# A minibinder at the helical face of a fern Gag protein

A tyrosine, with its broad ring and polar tip, marks one helical face of the Gag protein from Ceratopteris richardii. This protein, possibly represented here by a single domain, was the target of a 69-residue minibinder.

Target sequence: MANTDGMSQIMSDKMEKTNPHAWRLRMTNFLMGKGYWKYIEGENENAPQLPERNQTTNELRAYEEWNQGAQKVMYWLFVSIQDSMIRHIQDAETPKEAWNSMKLQLKNELHTLEKKGMSTSD

Starting binder: MPRSPEEALELASSIATQDEEDQTRGELAELIAGFDERQKRIFRILAKKAIRTSRNTANARIALELLDQ

Backbone model:
């Protein structure tokens, strides 16, 4: 018999496949702990404005920092979901857009699972 | 020192959006060599996004070249 913590890893994988509310709670806490929740709900939902011409060094730096942070949030979203769900968020313009698309998809999958128990009523 | 798969993908994704120096190709190649197919798929998506959103796209284009090999 294997004497490992593999049961913890299996339980984590099982939760991601069968408990979408746990994913939302876990990711919310993770992003808050990293200080990146502001990309989902807060001041970083949108990129800083960047003029088309004559941008200052500070404007460029602010935009680049936002863009790098947004890419980090997108990375964390991608690694936290099943491969079948990647297509639902891969075209999102912002992390907030991806988050909302993921929430909608998980909600739809939950409703589908609940309907699987429904039978033809009399 | 070996990185975890999550650390390697995170570092590669960060590099793709930076104005990095000439040493970037070697570092990206090393990171990508350790990726499984899922990580390569995710990184390709992130690199393509970086090309659309970054001011300097050199690192993101290098990443896509390495992924296409």
């Amino acid at each position: 018999m294997a004497n490992t913590d593999g049961m913890s890893q299996i339980m984590s994988d099982k939760m991601e496949k069968t408990n979408p509310h746990a994913w939302r709670l876990r990711m919310t806490n993770f992003l808050m702990g990293k200080g990146y929740w502001k990309y989902i709900e807060g001041e970083n939902e949108n990129a800083p404005q960047l003029p088309e011409r004559n941008q200052t060094t500070n404007e460029l730096r602010a935009y680049e920092e936002w863009n790098q942070g947004a890419q980090k949030v997108m990375y964390w979203l991608f690694v936290s979901i099943q491969d079948s769900m990647i297509r639902h968020i891969q075209d999102a313009e912002t992390p907030k857009e991806a988050w909302n698309s993921m929430k909608l998809q998980l909600k739809n999958e939950l409703h589908t699972l609940e309907k699987k128990g429904m039978s033809t009523s009399d | 020192m070996p990185r975890s798969p999550e650390e390697a993908l995170e570092l590669a994704s960060s590099i793709a959006t930076q104005d990095e120096e000439d040493q970037t190709r070697g570092e990206l190649a090393e990171l990508i060599a350790g990726f499984d197919e899922r990580q390569k798929r995710i990184f390709r998506i992130l690199a393509k996004k970086a090309i659309r959103t970054s001011r300097n796209t050199a690192n993101a284009r290098i990443a896509l070249e390495l992924l296409d090999q």

All structures and effects on binding described here were predicted by computer, and none was measured at the bench.

In the starting model, that target residue, Tyr75, met the binder's helices 1 and 3. Helix 3 also lay across target Met74 and Phe78, with polar contacts to Asp83 at one end and Asn67 at the other. Each variant was built on the best design so far, called the reference, and compared with it.

## Helix 1 and the margins of the interface

The first variant combined E21R in helix 2 with R41I in helix 3 and was expected to make little difference. Binder position 21 had no lasting target contact with either side chain. Arg41 had only grazed target Asp83, and isoleucine made no stable contact, so apparently little was at stake. Neither mutation was kept.

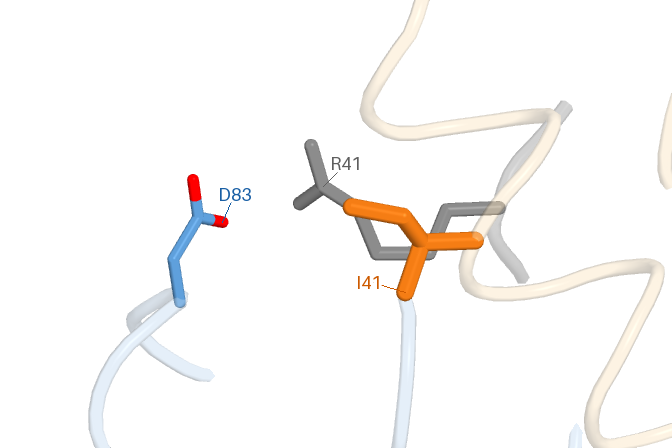
R41I beside target Asp83, with the old side chain gray, the new one orange and target residues blue. Only one of the repeated predictions is pictured each time, with dashes for its possible hydrogen bonds; the text goes by what most predictions agree on, which may be fewer bonds.

I15P, in the loop after helix 1, was expected to help, and it became the reference. Ile15 had made no persistent contact, and proline merely brushed target Gln68. More changed nearby: binder Pro5 and Glu6 settled against target Tyr75, and Glu6 traded a backbone hydrogen bond with that residue for a bond to target Trp76. Binder Glu10 and Thr17 lost contacts. Proline restricts the backbone and may have favored a better seating of helix 1.

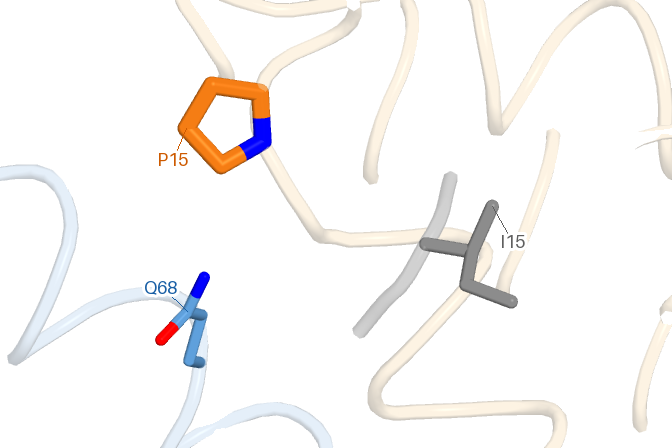
I15P near target Gln68, with the old binder superimposed on the new pose.

P5Y, in helix 1, was expected to hurt badly and was discarded. Tyrosine still touched target Tyr75, as proline had, but binder Glu6 left Tyr75 and Trp76 and formed a salt bridge with target Lys72. The larger ring may have dislodged the start of the helix, although the contacts hardly explained so large a penalty.

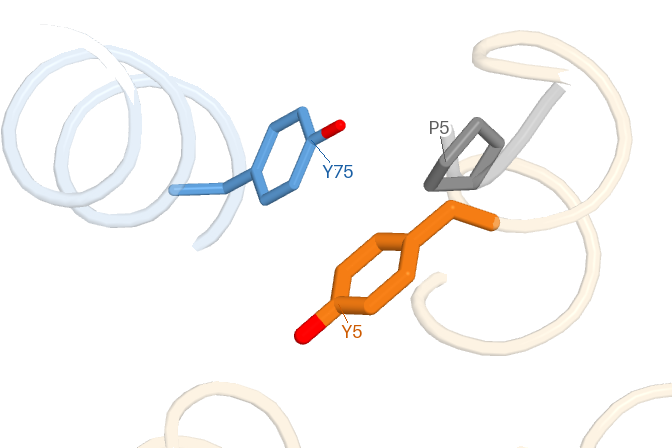
P5Y beside target Tyr75.

## Helix 3, from Asp83 to Gln71

Together, R41W and K49R were expected to help, and both entered the reference. Where Arg41 had skimmed target Asp83, tryptophan lay against Asp83, Ile86 and Arg87, a patch that a broad ring can cover. Lys49 had hydrogen-bonded to the backbone of target Ala92; arginine bonded to Gln71 and the Glu93 backbone while resting on Gln71 and Met74. This variant alone could not apportion the credit.

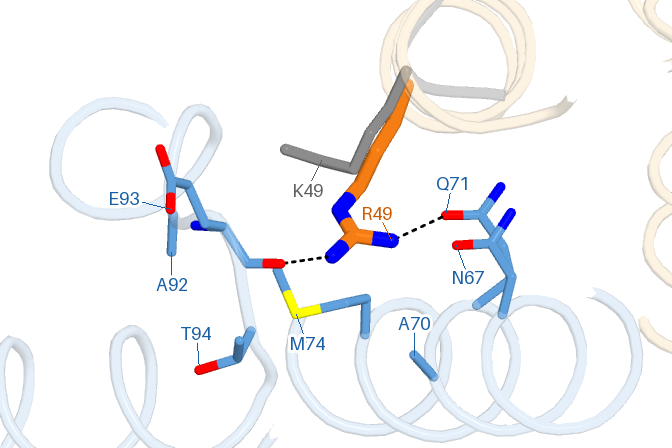
K49R among target Gln71, Met74, Ala92 and Glu93.

With R49M, the mutation was expected to hurt, so arginine stayed. Methionine made nonpolar contact with target Met74 and Phe78 but could not reproduce the hydrogen bonds to Gln71 and the Glu93 backbone. The position seemed to need a hydrogen-bond donor at the end of its long side chain.

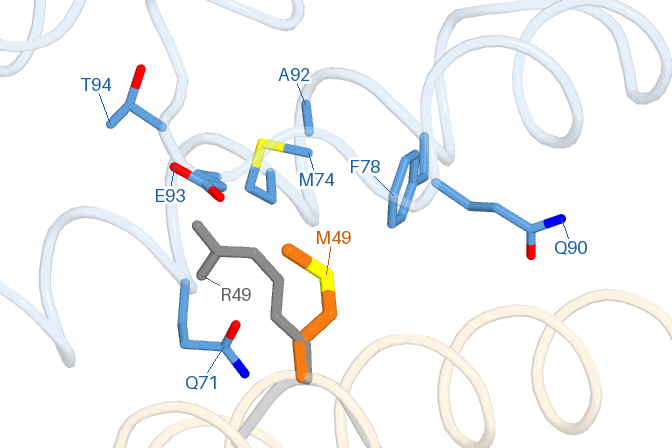
R49M near target Gln71, Met74, Phe78 and Glu93.

I45K was expected neither to help nor to hurt and was not adopted. Isoleucine had touched target Phe78 and Gln90. Lysine gave up Phe78, lay along Ile86 and Gln90, and hydrogen-bonded to the latter, plausibly an even exchange.

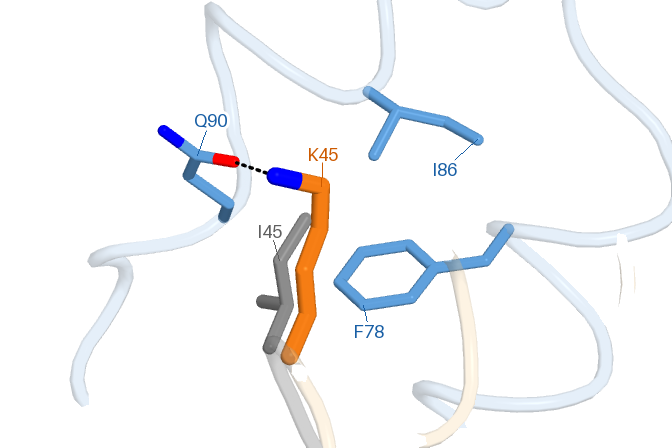
I45K with target Phe78, Ile86 and Gln90.

R38G was expected to hurt severely and was rejected. Despite the like charge of nearby target Lys14, Arg38 had formed a salt bridge with target Asp83 and a hydrogen bond to the Ile81 backbone. With glycine, the binder could not be placed reliably at all. Losing these links probably removed an anchor, and glycine's flexibility may also have weakened the helix.

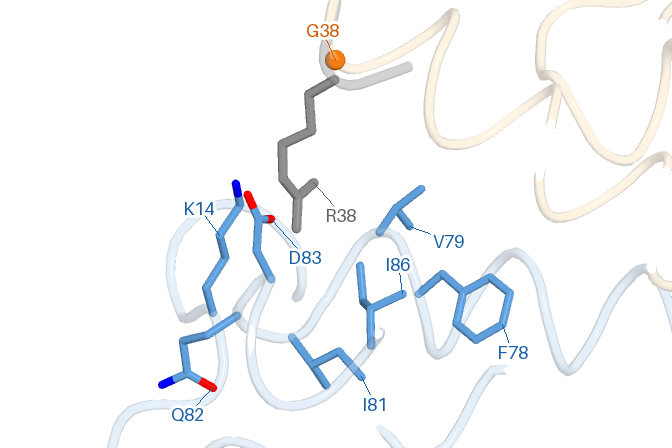
R38G near target Lys14, Ile81 and Asp83, with the variant superimposed on the earlier pose.

## Around Gln71 and Tyr75

Pairing E10I in helix 1 with R55A in the loop after helix 3 left predicted binding essentially unchanged, and the reference stood. Ile10 replaced a salt bridge to target Lys72 with packing against Lys72 and Gln68. Arg55 had touched target Leu50 and Leu60, bonded to the Leu50 backbone and paired with Glu52, whereas alanine made only glancing contacts. New contacts from binder Ser13 and Pro15 may have compensated.

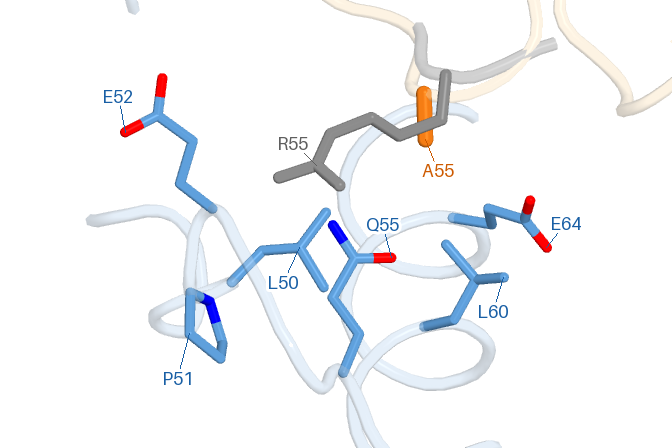
R55A near target Leu50, Glu52, Leu60 and Glu64.

L9K in helix 1 and A50F in helix 3 were jointly expected to hurt a great deal, and both were dropped. Leu9 had nestled against target Gln71, Lys72 and Tyr75, but lysine held no contact, and binder Pro5 and Glu6 also left Tyr75. Phe50 reached target Gln68 and Gln71, where alanine had scarcely met Gln71. A charge beside Lys72 or crowding by the new ring could each have displaced helix 1.

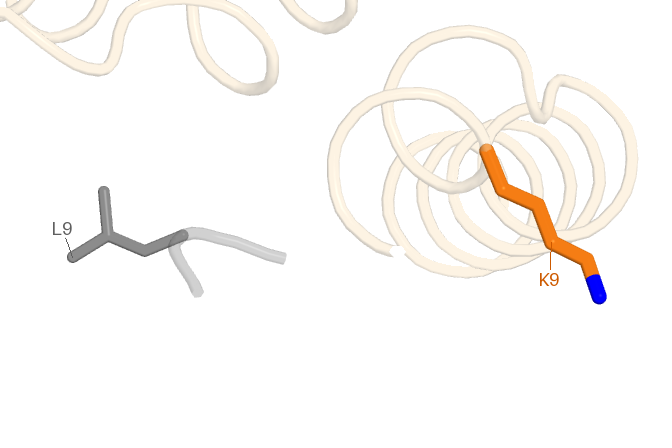
L9K, with the old binder superimposed on the new pose and no target residue near enough to draw.

L46S, in the middle of helix 3, was also expected to hurt greatly and was set aside. Leucine had covered target Met74, Tyr75 and Phe78 and made a backbone hydrogen bond with Gln71. Serine kept only a faint touch on Gln71, and binder Pro5, Glu6 and Leu9 lost contacts too. A small polar side chain presumably left this hydrophobic patch unfilled.

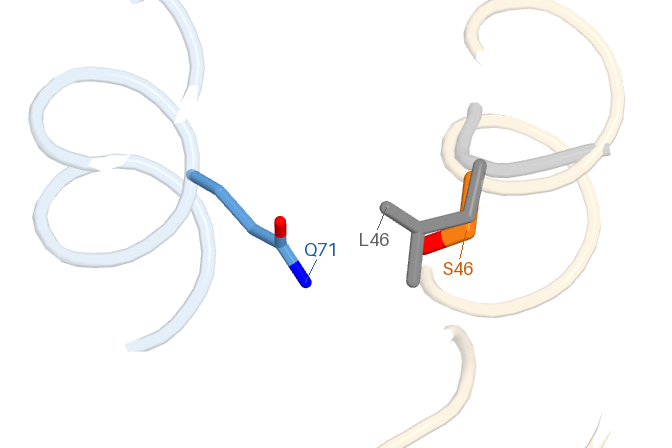
L46S near target Gln71, with the old binder superimposed on the new pose.

A50Q was expected to help and was carried into the reference. In place of alanine's marginal contact with target Gln71, glutamine formed a hydrogen bond with target Asn67. Its flexible amide appeared to suit this polar stretch, adding a bond without costing contacts elsewhere.

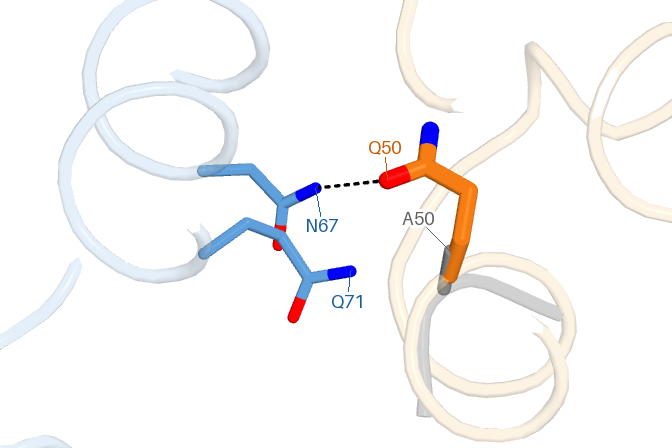
A50Q with target Asn67 and Gln71.

## The charged side chains and their neighbors

The combination of R38K and R49N was expected to hurt and was not retained. Lys38 preserved the links to target Asp83 and Ile81 but lost arginine's bond to the Phe78 backbone. Asn49 only just reached target Gln71, forfeiting the Met74 contact and the bonds to Gln71, Ala92 and Glu93. The contacts pointed toward asparagine being too short, but the two effects were not separated.

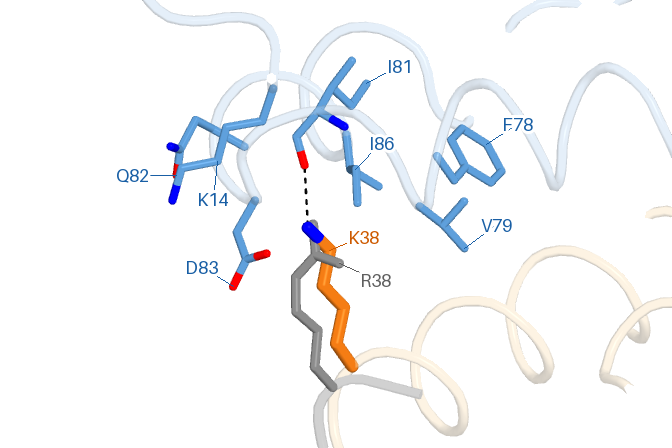
R38K near target Phe78, Ile81 and Asp83.

Reverting position 49 with R49K was expected to have no appreciable effect, and arginine remained. Lysine kept just the hydrogen bond to the backbone of target Ala92. A long, positive donor reaching that loop thus seemed sufficient, which suggested that Trp41 had supplied most of the earlier joint gain.

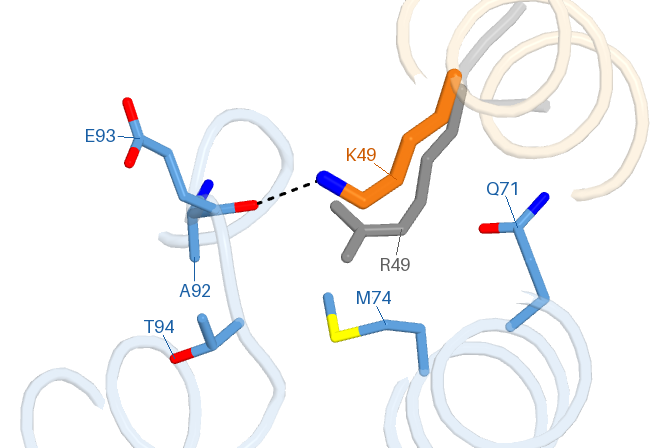
R49K near target Gln71, Met74, Ala92 and Glu93.

When F43H in helix 3 accompanied R49K, the pair was again expected to be neutral, leaving the reference in place. Histidine met target Tyr75 as phenylalanine had, and Lys49 bonded to the backbones of target Gln90 and Ala92. Binder Ile42 gained contact with Tyr75 while Pro5 lost it, and binder Leu46 left target Met74. The smaller ring appeared to be tolerated.

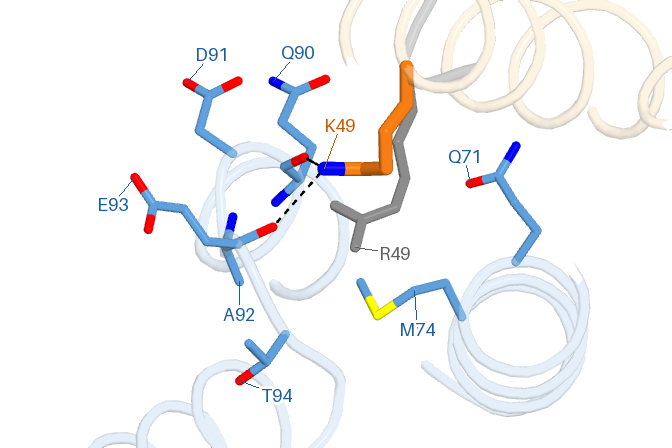
R49K near target Gln90, Ala92 and Glu93.

S13K in helix 1, made with F43Y, was expected to hurt, and neither was taken forward. Ser13's backbone hydrogen bond with target Gln68 vanished, as did the contact of Phe43 with target Tyr75, and neither replacement found a lasting partner. Binder Glu6 and Leu9 also lost contacts. Either larger side chain might have shifted helix 1.

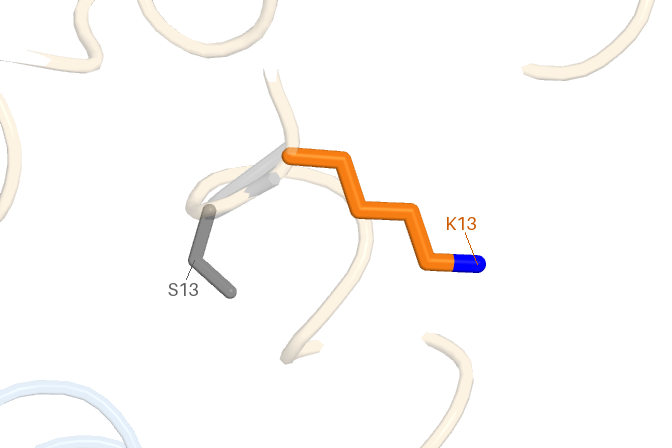
S13K, with the old binder superimposed on the new pose and no target residue within drawing range.

On its own, E10I was expected to change little and was not kept. Isoleucine replaced the salt bridge to target Lys72 with nonpolar contact and added a backbone hydrogen bond with target Gln68, while binder Glu6 lost its hold on target Tyr75 and Trp76. As in the earlier pairing, the salt bridge looked replaceable.

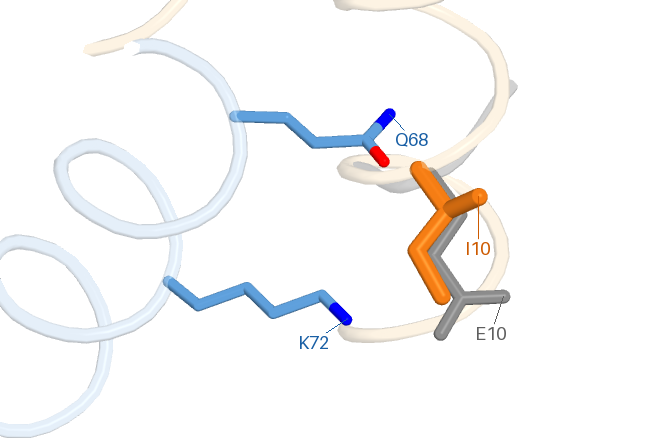
E10I with target Gln68 and Lys72.

## The interface as a whole

The best design carried I15P, R41W, K49R and A50Q. It was predicted to bind far better than the starting binder, with a confidently modelled interface.

Final binder: MPRSPEEALELASSPATQDEEDQTRGELAELIAGFDERQKWIFRILAKRQIRTSRNTANARIALELLDQ

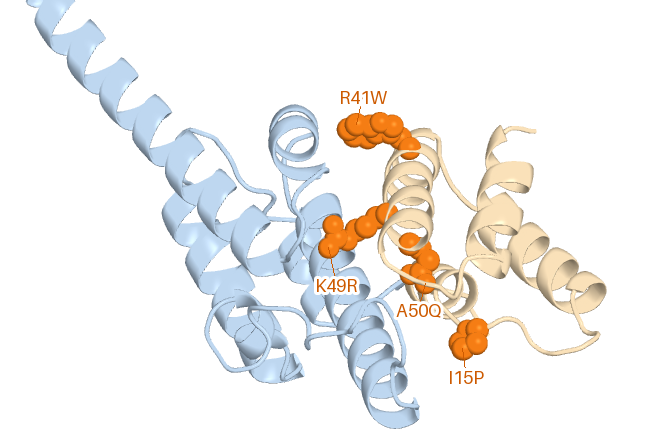
The final complex, with the target pale blue, the binder pale orange and side chains that differ from the start as orange spheres.

The predictions favored a hydrophobic center with polar anchors on either side. Binder Leu46 covered target Met74, Tyr75 and Phe78, with Pro5 and Leu9 closing on Tyr75 and Pro15 probably helping to seat their helix. At one end, the models favored Arg38 against target Asp83, with tryptophan at position 41 over Ile86 and Arg87. Toward the other, they favored arginine or lysine at 49 to reach the backbone around target Ala92, and glutamine at 50 to bond with Asn67. Binder positions 10, 21, 45 and 55 appeared more forgiving.

The changes to avoid, by these predictions, were glycine at 38, a small polar residue at 46, a bulky ring at 5 and a side chain without a donor at 49. The pairs L9K with A50F, R38K with R49N and S13K with F43Y were also disfavored, although no single member could be blamed.